Fitting a nanobody to the DUF6894 protein of Mesorhizobium liriopis

This site posed a problem of mixed chemistry. Acidic and basic side chains lay among hydrophobic ones, across strands, loops and a helix, so a binder had to cover greasy patches without burying charges unpaired. The target was a DUF6894 family protein from Mesorhizobium liriopis, possibly just one domain of it. All structures and binding outcomes here were computed, and none was measured.

Target sequence: MPRYFFSEFFNGGRVIDDVGKECASDADARREAVEALVPAALKANADLAGKGAYSIHVTDETGRVLFIATLSVFPLDQETTNA

Starting nanobody: QVQLQESGGGLVQAGGSLRLSCAASGNTIDDYAFGWYRQAPGKERELVASISPTDIARYADSVKGRFTISRDNAKNTVYLQMNSLKPEDTAVYYCAAKNFYEVSIGPNGRELYPYWGQGTQVTVSS

Folding the sequences together gives this model.
Amino acid sequence: MPRYFFSEFFNGGRVIDDVGKECASDADARREAVEALVPAALKANADLAGKGAYSIHVTDETGRVLFIATLSVFPLDQETTNA
Amino acid sequence: QVQLQESGGGLVQAGGSLRLSCAASGNTIDDYAFGWYRQAPGKERELVASISPTDIARYADSVKGRFTISRDNAKNTVYLQMNSLKPEDTAVYYCAAKNFYEVSIGPNGRELYPYWGQGTQVTVSS
Repeated sequence: MPRYFFSEFFNGGRVIDDVGKECASDADARREAVEALVPAALKANADLAGKGAYSIHVTDETGRVLFIATLSVFPLDQETTNA
Repeated sequence: QVQLQESGGGLVQAGGSLRLSCAASGNTIDDYAFGWYRQAPGKERELVASISPTDIARYADSVKGRFTISRDNAKNTVYLQMNSLKPEDTAVYYCAAKNFYEVSIGPNGRELYPYWGQGTQVTVSS
């Protein structure tokens, strides 16, 4: 089965997936990323200190980015970001 | 920066189980990814499992289905549950960590783990 890599990006930080996981197809890899997105994003924002975007980038063995799944929170009012 | 100390290694019969612990100090682990590496005599060090700050885990093919990596941020500890152990699992096991916001680029363009424990010996007898 083809191997896919699921790297994480959160508020300027990242974890590159150098191991990968075998999936039957691009569609299966996409489903894996989408299914992981919300639980992982909630853990990435556990402190809930403000705003951010959490993304999973799915790449193939050549390093080509196939798709990106993203959950974002954008404050629209400055009062919600002031300490 | 974080200091890592492994424990839980030892001698075990083939088919048995061990649980390794990696206790972190000097920082909380919430923003750290972890890897368990192993090195057998005469072989190069290899990554066997990794876990991201968001609990996304990955496994080398040689241990998939037998090993489970997990983290407990409240205890500042990462674990490797090793089941169905084989003699070829005999190695020194190392815990390694990288901060989510730090970028370290190694040879071949892969990210490196800058923080390492001292290792714990696992010996699997037949």

Numbering runs sequentially along each chain, with no antibody scheme. Residues belong to the nanobody unless marked as the target's. Each candidate was made from and compared with the reference, meaning the best design so far.

In the starting model, CDR2 reached target Glu8 and the helix carrying Ala40 and Lys43, while CDR3 lay along target residues 9 to 18. The framework added Leu47 against target Val19 and a salt bridge from Asp61 to target Arg3.

The first candidate changed serine 52 to arginine and arginine 110 to alanine. Ser52, in CDR2, had hydrogen-bonded to target Glu8, and Arg110, in CDR3, had rested against target Asp18. Predicted affinity fell sharply, and no reliable complex emerged. Arginine might complement a glutamate, but it may have been too long for a place that serine filled. The loss of Arg110 could also have been responsible.

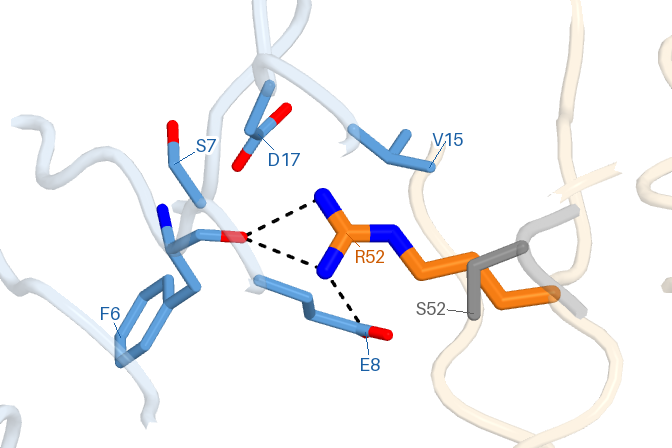
Serine 52 to arginine near target Glu8, Val15 and Asp17, with the old side chain gray, the new one orange and target residues blue. Only one of the repeated predictions is pictured each time, with dashes for its possible hydrogen bonds; the discussion ignores those that don't recur across predictions.

Next came serine 52 to alanine with isoleucine 56 to serine. Beside the serine's hydrogen bond, Ile56 of CDR2 had packed against target Glu8 and Ala40. The calculation strongly disfavored the pair and could not place the nanobody with confidence. Removing both a hydroxyl and a hydrophobic cover probably left target Glu8 poorly accommodated.

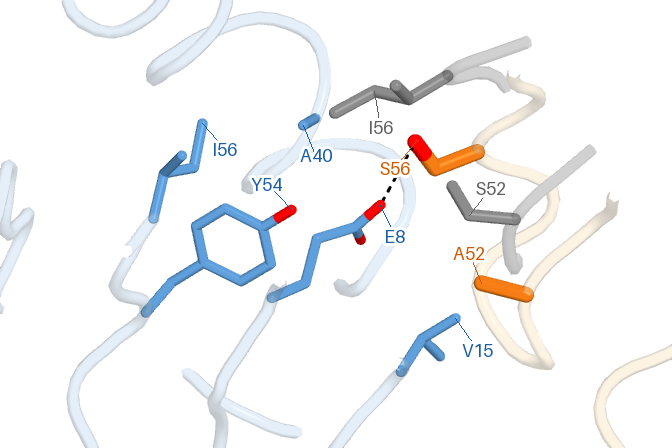
Isoleucine 56 to serine and serine 52 to alanine, with target Glu8, Val15 and Ala40.

Another candidate combined arginine 58 to valine with glutamate 111 to aspartate. Arg58, in CDR2, had formed a salt bridge with target Asp17 and touched target Phe6, Val19 and Lys21. Glu111, in CDR3, had paired with target Arg14 and leaned on target Ile16. Predicted affinity rose, and this became the reference. Val58 kept only target Val19, but Asp111 held its predecessor's contacts and added a hydrogen bond to the backbone of target Ile16. Pro53 and Phe100 gained target Leu48, while Ala33 lost target Val15. The shorter acid plausibly suited both partners at once, although its contribution was not isolated.

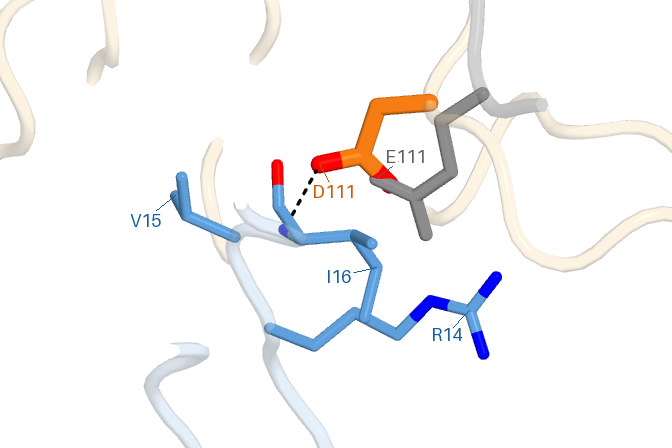
Glutamate 111 to aspartate beside target Arg14, Val15 and Ile16.

Aspartate 31 to tyrosine was then paired with isoleucine 56 to phenylalanine. Asp31, in CDR1, had only grazed target Leu48, and Ile56 still sat against target Glu8 and Ala40. This candidate was disfavored by the calculation. Tyr31 packed on target Leu48 and Ala49 and hydrogen-bonded to the latter's backbone, while Phe56 reached target Phe6, Glu8, Ala36 and Ile56. The added contacts did not explain the decline, though Phe56 left target Ala40 and Thr54 lost target Tyr54, suggesting that the ring had unsettled CDR2.

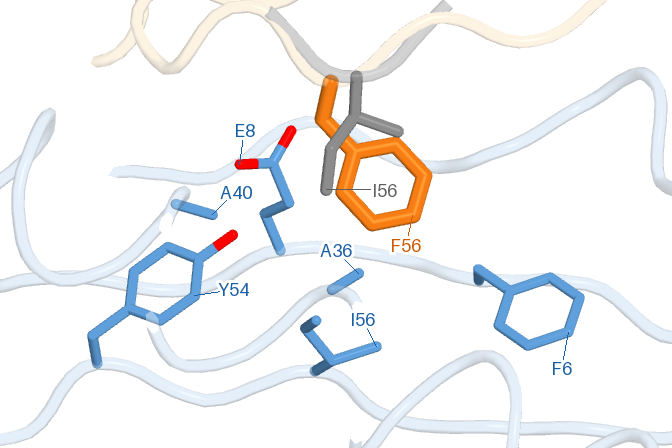
Isoleucine 56 to phenylalanine among target Phe6, Glu8, Ala36, Ala40 and Ile56.

The following candidate made two substitutions in CDR2, proline 53 to arginine and tyrosine 59 to threonine. Pro53 had lain against target Leu48, and Tyr59 had brushed target Val19. The result was a large drop in predicted affinity, with no dependable binding arrangement. Exchanging a rigid ring for a long, charged chain beside a leucine may have harmed both loop shape and packing.

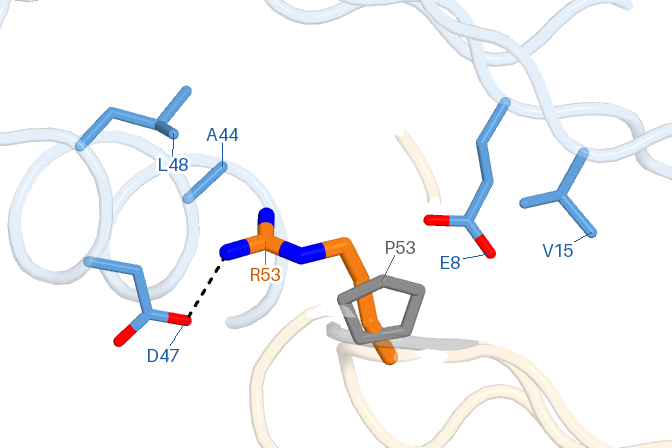
Proline 53 to arginine near target Val15, Asp47 and Leu48.

In CDR3, tyrosine 101 to valine went with glycine 109 to glutamate. Tyr101 had contacted target Asn11, Gly13 and Leu48 and hydrogen-bonded to the backbone of target Ala49. Gly109 had skimmed target Arg14 and Ile16. The calculation came down heavily against them, leaving the docking uncertain. Valine lacked tyrosine's reach and hydroxyl, and the loop may have needed glycine's freedom to turn.

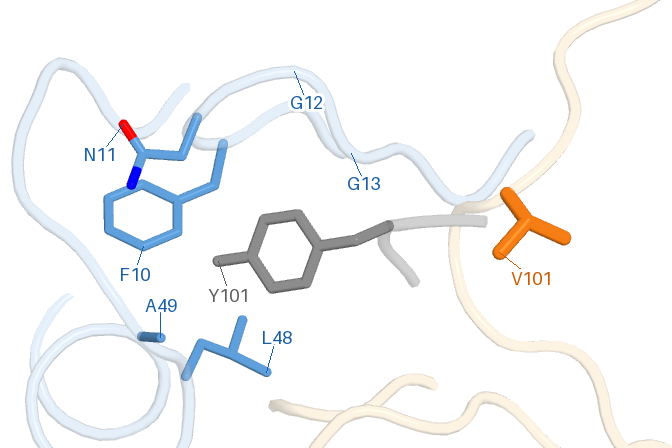
Tyrosine 101 to valine, overlaid on the reference pose, with target Asn11, Gly13, Leu48 and Ala49.

Threonine 54 to isoleucine was tested with aspartate 111 to glutamate. Thr54, in CDR2, had hydrogen-bonded to target Glu8 while nestling against target Ala40, Lys43, Ala44 and Tyr54. Asp111 had held target Arg14 and Ile16. Predicted affinity fell steeply, and no convincing complex formed. Since Glu111 had been accommodated in the starting design, the likelier cause was isoleucine putting a hydrocarbon where the target's carboxylate had found a hydroxyl.

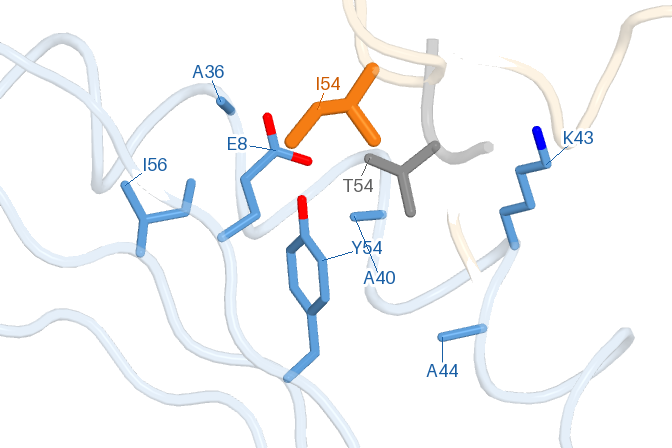
Threonine 54 to isoleucine among target Glu8, Ala40, Lys43, Ala44 and Tyr54.

The next substitutions were aspartate 30 to phenylalanine and tyrosine 59 to phenylalanine. Asp30, in CDR1, had sat close to the similarly charged target Asp47, and Tyr59 was at the fringe by target Val19. The calculation favored this candidate, and both changes entered the reference. Phe30 packed against target Asp47, Phe59 only grazed target Val19 and Gly20, and Tyr101 gained target Gly12. Replacing repulsion with neutral packing was the simplest explanation, though Phe59 may have contributed.

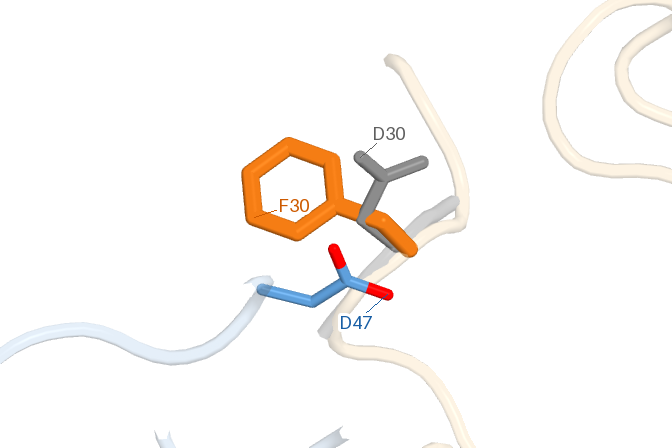
Aspartate 30 to phenylalanine beside target Asp47.

Two CDR3 substitutions followed, phenylalanine 100 to tryptophan and aspartate 111 to tryptophan. Phe100 had covered target Phe9, Phe10, Gly13, Arg14, Val15 and Leu48, with a backbone-to-backbone hydrogen bond to target Arg14, the residue Asp111 also paired with. Predicted affinity fell. Trp100 kept those contacts, reached target Glu8 and hydrogen-bonded to the backbone of target Phe10. Trp111, however, made no consistent contact, and Arg110 lost target Asp18. Losing the acid's grip probably outweighed anything the larger ring at 100 added.

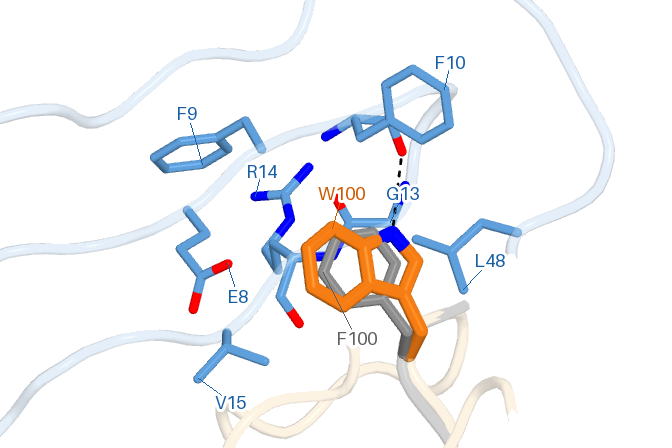
Phenylalanine 100 to tryptophan with target Glu8, Phe10, Arg14, Val15 and Leu48.

The same positions then took phenylalanine 100 to arginine and aspartate 111 to proline, replacing the ring over target Phe10 and Val15 and the partner of target Arg14. This was strongly disfavored by the calculation, which found no trustworthy placement. A positive charge had been added near the target's arginine while a negative one was removed, and proline may also have distorted the loop.

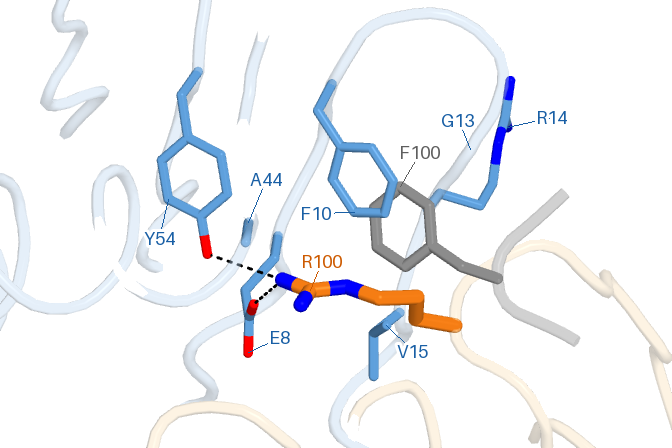
Phenylalanine 100 to arginine near target Phe10, Arg14, Val15 and Ala44.

Proline 53 to isoleucine came with valine 103 to lysine. Pro53 had touched target Leu48, and Val103, in CDR3, had packed against target Arg14. Predicted affinity dropped a long way, with no settled complex. Isoleucine preserved hydrophobicity but lacked proline's backbone constraint, while lysine brought a like charge toward the arginine. Either could have done the damage.

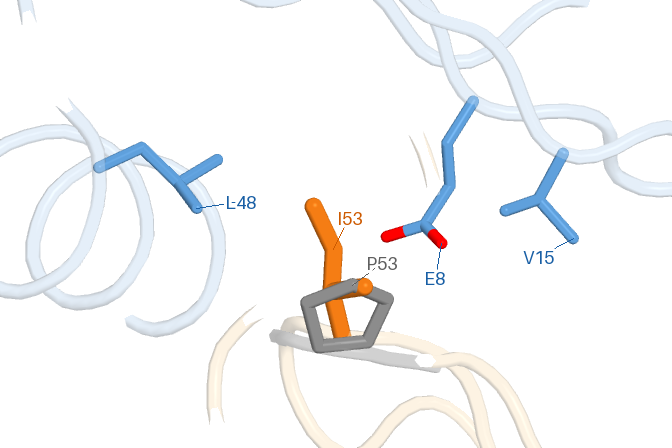
Proline 53 to isoleucine near target Glu8, Val15 and Leu48.

Glycine 109 to serine was combined with aspartate 111 to glutamate. Both old residues had faced target Arg14 and Ile16, the glycine lightly and the aspartate through its salt bridge and backbone hydrogen bond. The calculation disfavored these modest changes by a wide margin and gave no reliable pose. Glycine may have allowed a backbone shape that even serine resisted, with the longer acid perhaps adding to the cost.

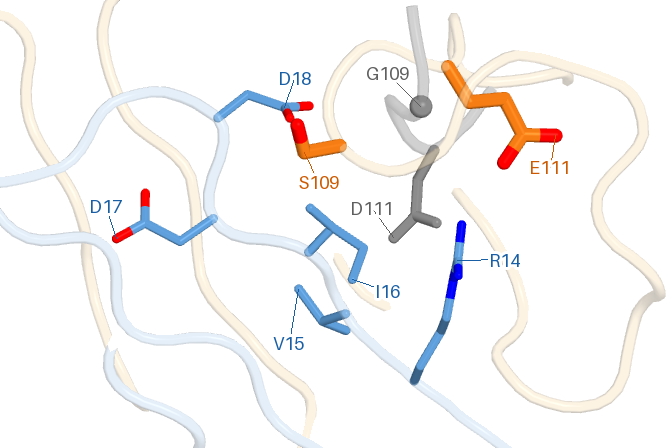
Aspartate 111 to glutamate and glycine 109 to serine, overlaid on the reference pose, with target Arg14, Ile16 and Asp18.

A further CDR3 candidate carried isoleucine 105 to proline and aspartate 111 to isoleucine. Ile105 had packed against target Arg14, whose charge Asp111 had balanced. Predicted affinity fell greatly, and the binding mode was unresolved. The arginine presumably lost both hydrophobic support and its counter-charge.

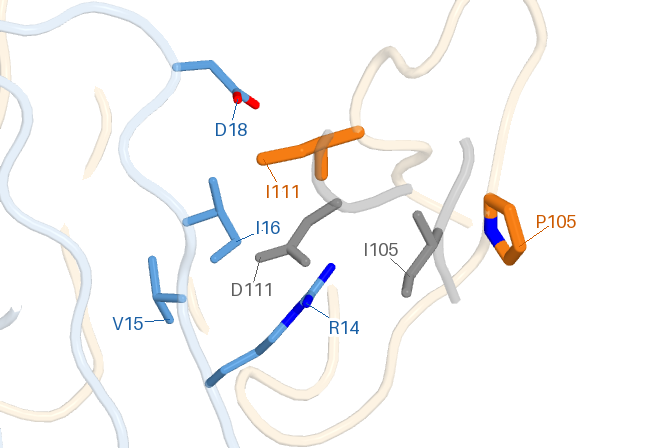
Aspartate 111 to isoleucine and isoleucine 105 to proline, overlaid on the reference pose, with target Arg14 and Ile16.

Phenylalanine 59 to leucine was tried alongside glycine 109 to leucine. Phe59 had made only glancing contact with target Val19 and Gly20, as had Gly109 with target Arg14 and Ile16. The pair was heavily disfavored by the calculation, and no credible complex appeared. Such faint contacts could not explain this. Every replacement of Gly109 had gone the same way, suggesting a role in loop shape, although each came with a second substitution.

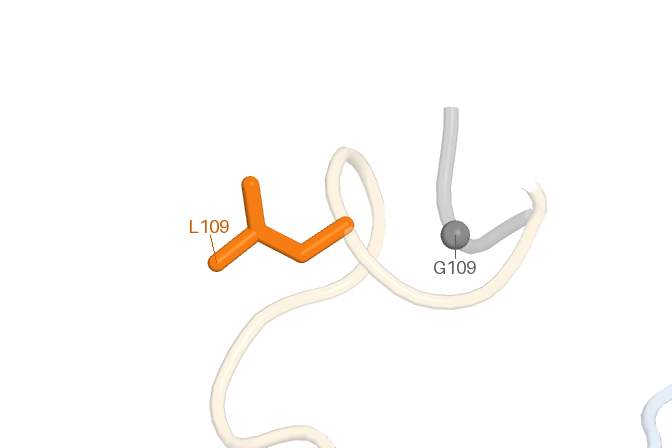
Glycine 109 to leucine, overlaid on the reference pose, with no target residue near enough to draw.

Then came phenylalanine 30 to tyrosine and phenylalanine 100 to leucine. The first ring had rested on target Asp47, and the second had spread from target Phe9 to Val15 and across to Leu48. Predicted affinity was essentially unchanged, so the reference stayed. Tyr30 still touched target Asp47. Leu100 kept only target Phe10, Gly13 and the backbone bond to target Arg14, while Pro53 gained target Val15 and Thr54 gained target Phe10. Broad aromatic coverage at 100 seemed dispensable, perhaps because neighbors took up some packing.

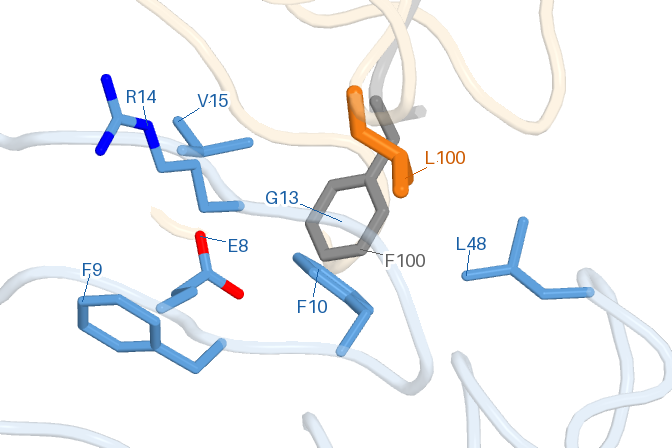
Phenylalanine 100 to leucine with target Phe10, Gly13, Arg14 and Val15.

Those rings, by target Asp47 and over target Phe10 and Val15, were next replaced through phenylalanine 30 to aspartate and phenylalanine 100 to arginine. Predicted affinity fell markedly. Asp30 made no lasting contact. Arg100 touched target Phe10, kept the backbone bond to target Arg14 and hydrogen-bonded to the backbone of target Ala44, but formed no salt bridge. An unpaired charge in a largely hydrophobic spot probably compounded the loss of Phe30's packing.

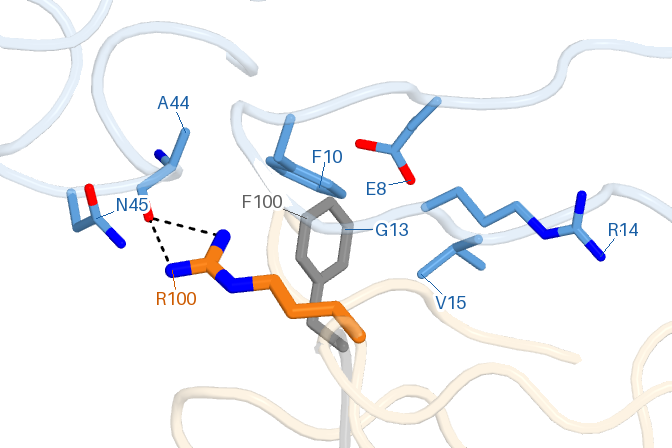
Phenylalanine 100 to arginine with target Phe10, Arg14 and Ala44.

Phenylalanine 100 to tyrosine was joined with aspartate 111 to isoleucine. Phe100 had been bonded to the backbone of target Arg14, and Asp111 to its side chain. The calculation strongly disfavored the combination and could not dock it confidently. The missing acid was a likely contributor, but Trp111 had lacked it too and still given a complex, so isoleucine's shape or the added hydroxyl may also have mattered.

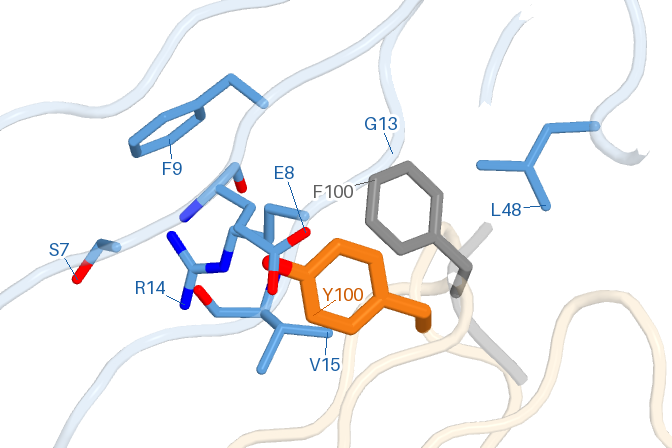
Phenylalanine 100 to tyrosine, overlaid on the reference pose, with target Glu8, Arg14, Val15 and Leu48.

Another candidate changed phenylalanine 30 to tryptophan and arginine 110 to tryptophan. These residues had packed against target Asp47 and Asp18, respectively. A large fall in predicted affinity followed, without a well-defined complex. Tryptophan may have been too bulky at either position, and both candidates lacking Arg110 had fared badly, consistent with a preference for positive charge near target Asp18.

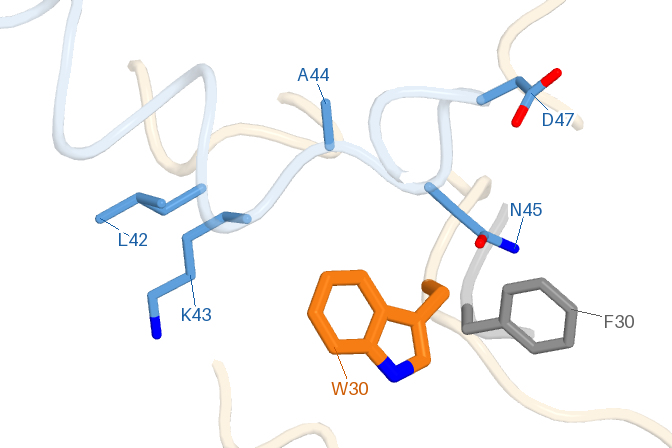
Phenylalanine 30 to tryptophan near target Lys43, Ala44 and Asp47.

Valine 58 to arginine was paired with phenylalanine 100 to valine. Val58 had touched only target Val19, whereas Phe100 had covered the broad patch around target Phe10, Val15 and Leu48. Predicted affinity rose, making this the reference. Arg58 formed salt bridges with target Glu8 and Asp17, hydrogen-bonded to the backbone of target Phe6 and packed on target Val19. Val100 retained target Phe10, Val15 and the backbone bond to target Arg14, while Tyr101 traded target Asn11 for Phe10. The starting design's Arg58 had not bridged to target Glu8, so its value may have depended on its surroundings, which could explain why an earlier candidate improved while removing it. Neither substitution could be credited alone.

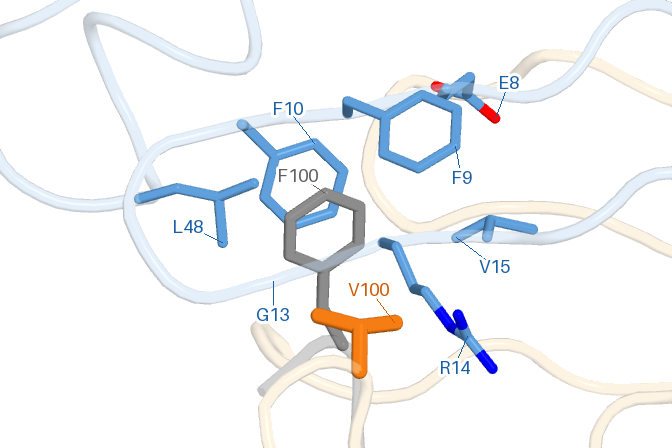
Phenylalanine 100 to valine with target Phe10, Arg14 and Val15.

That candidate was the best overall, with predicted affinity far above the start, although its modelled interface was only moderately confident. It differed from the start in Phe30, Phe59, Val100 and Asp111.

Final nanobody: QVQLQESGGGLVQAGGSLRLSCAASGNTIFDYAFGWYRQAPGKERELVASISPTDIARFADSVKGRFTISRDNAKNTVYLQMNSLKPEDTAVYYCAAKNVYEVSIGPNGRDLYPYWGQGTQVTVSS

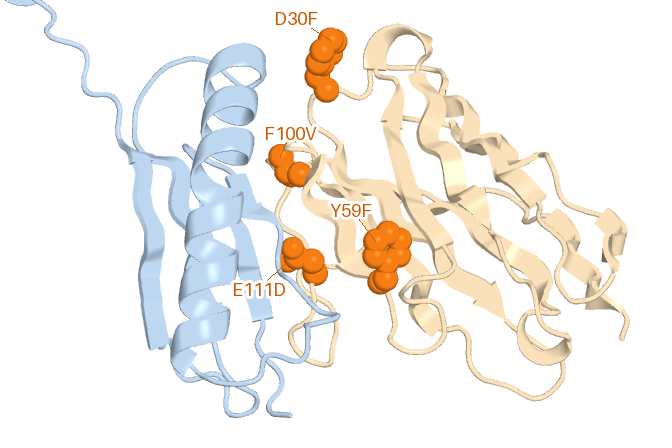
The final complex, with the target pale blue, the nanobody pale orange and side chains differing from the start as orange spheres.

Because substitutions came in pairs, the preferences at single positions remained inferences. In CDR2, the predictions favored small hydroxyl side chains at 52 and 54 for target Glu8, proline at 53 against target Leu48, and isoleucine at 56 against target Ala40. Arg58 served best when reaching both target Glu8 and Asp17. The salt bridges from Asp55 to target Lys43 and Asp61 to target Arg3 persisted but were never varied. In CDR1, the predictions favored phenylalanine, or perhaps tyrosine, at 30 beside target Asp47.

In CDR3, they favored a hydrophobic residue at 100, where valine sufficed, with its backbone bonded to target Arg14. They also favored keeping Tyr101 by target Phe10 and Gly13, hydrophobic residues at 103 and 105, glycine at 109, arginine at 110 by target Asp18, and aspartate at 111 for target Arg14 and the Ile16 backbone. They disfavored removing the hydroxyls around target Glu8, stripping target Arg14 of its acid or crowding it with positive charge, replacing the loop proline or glycine, and adding bulk merely to touch more of the target.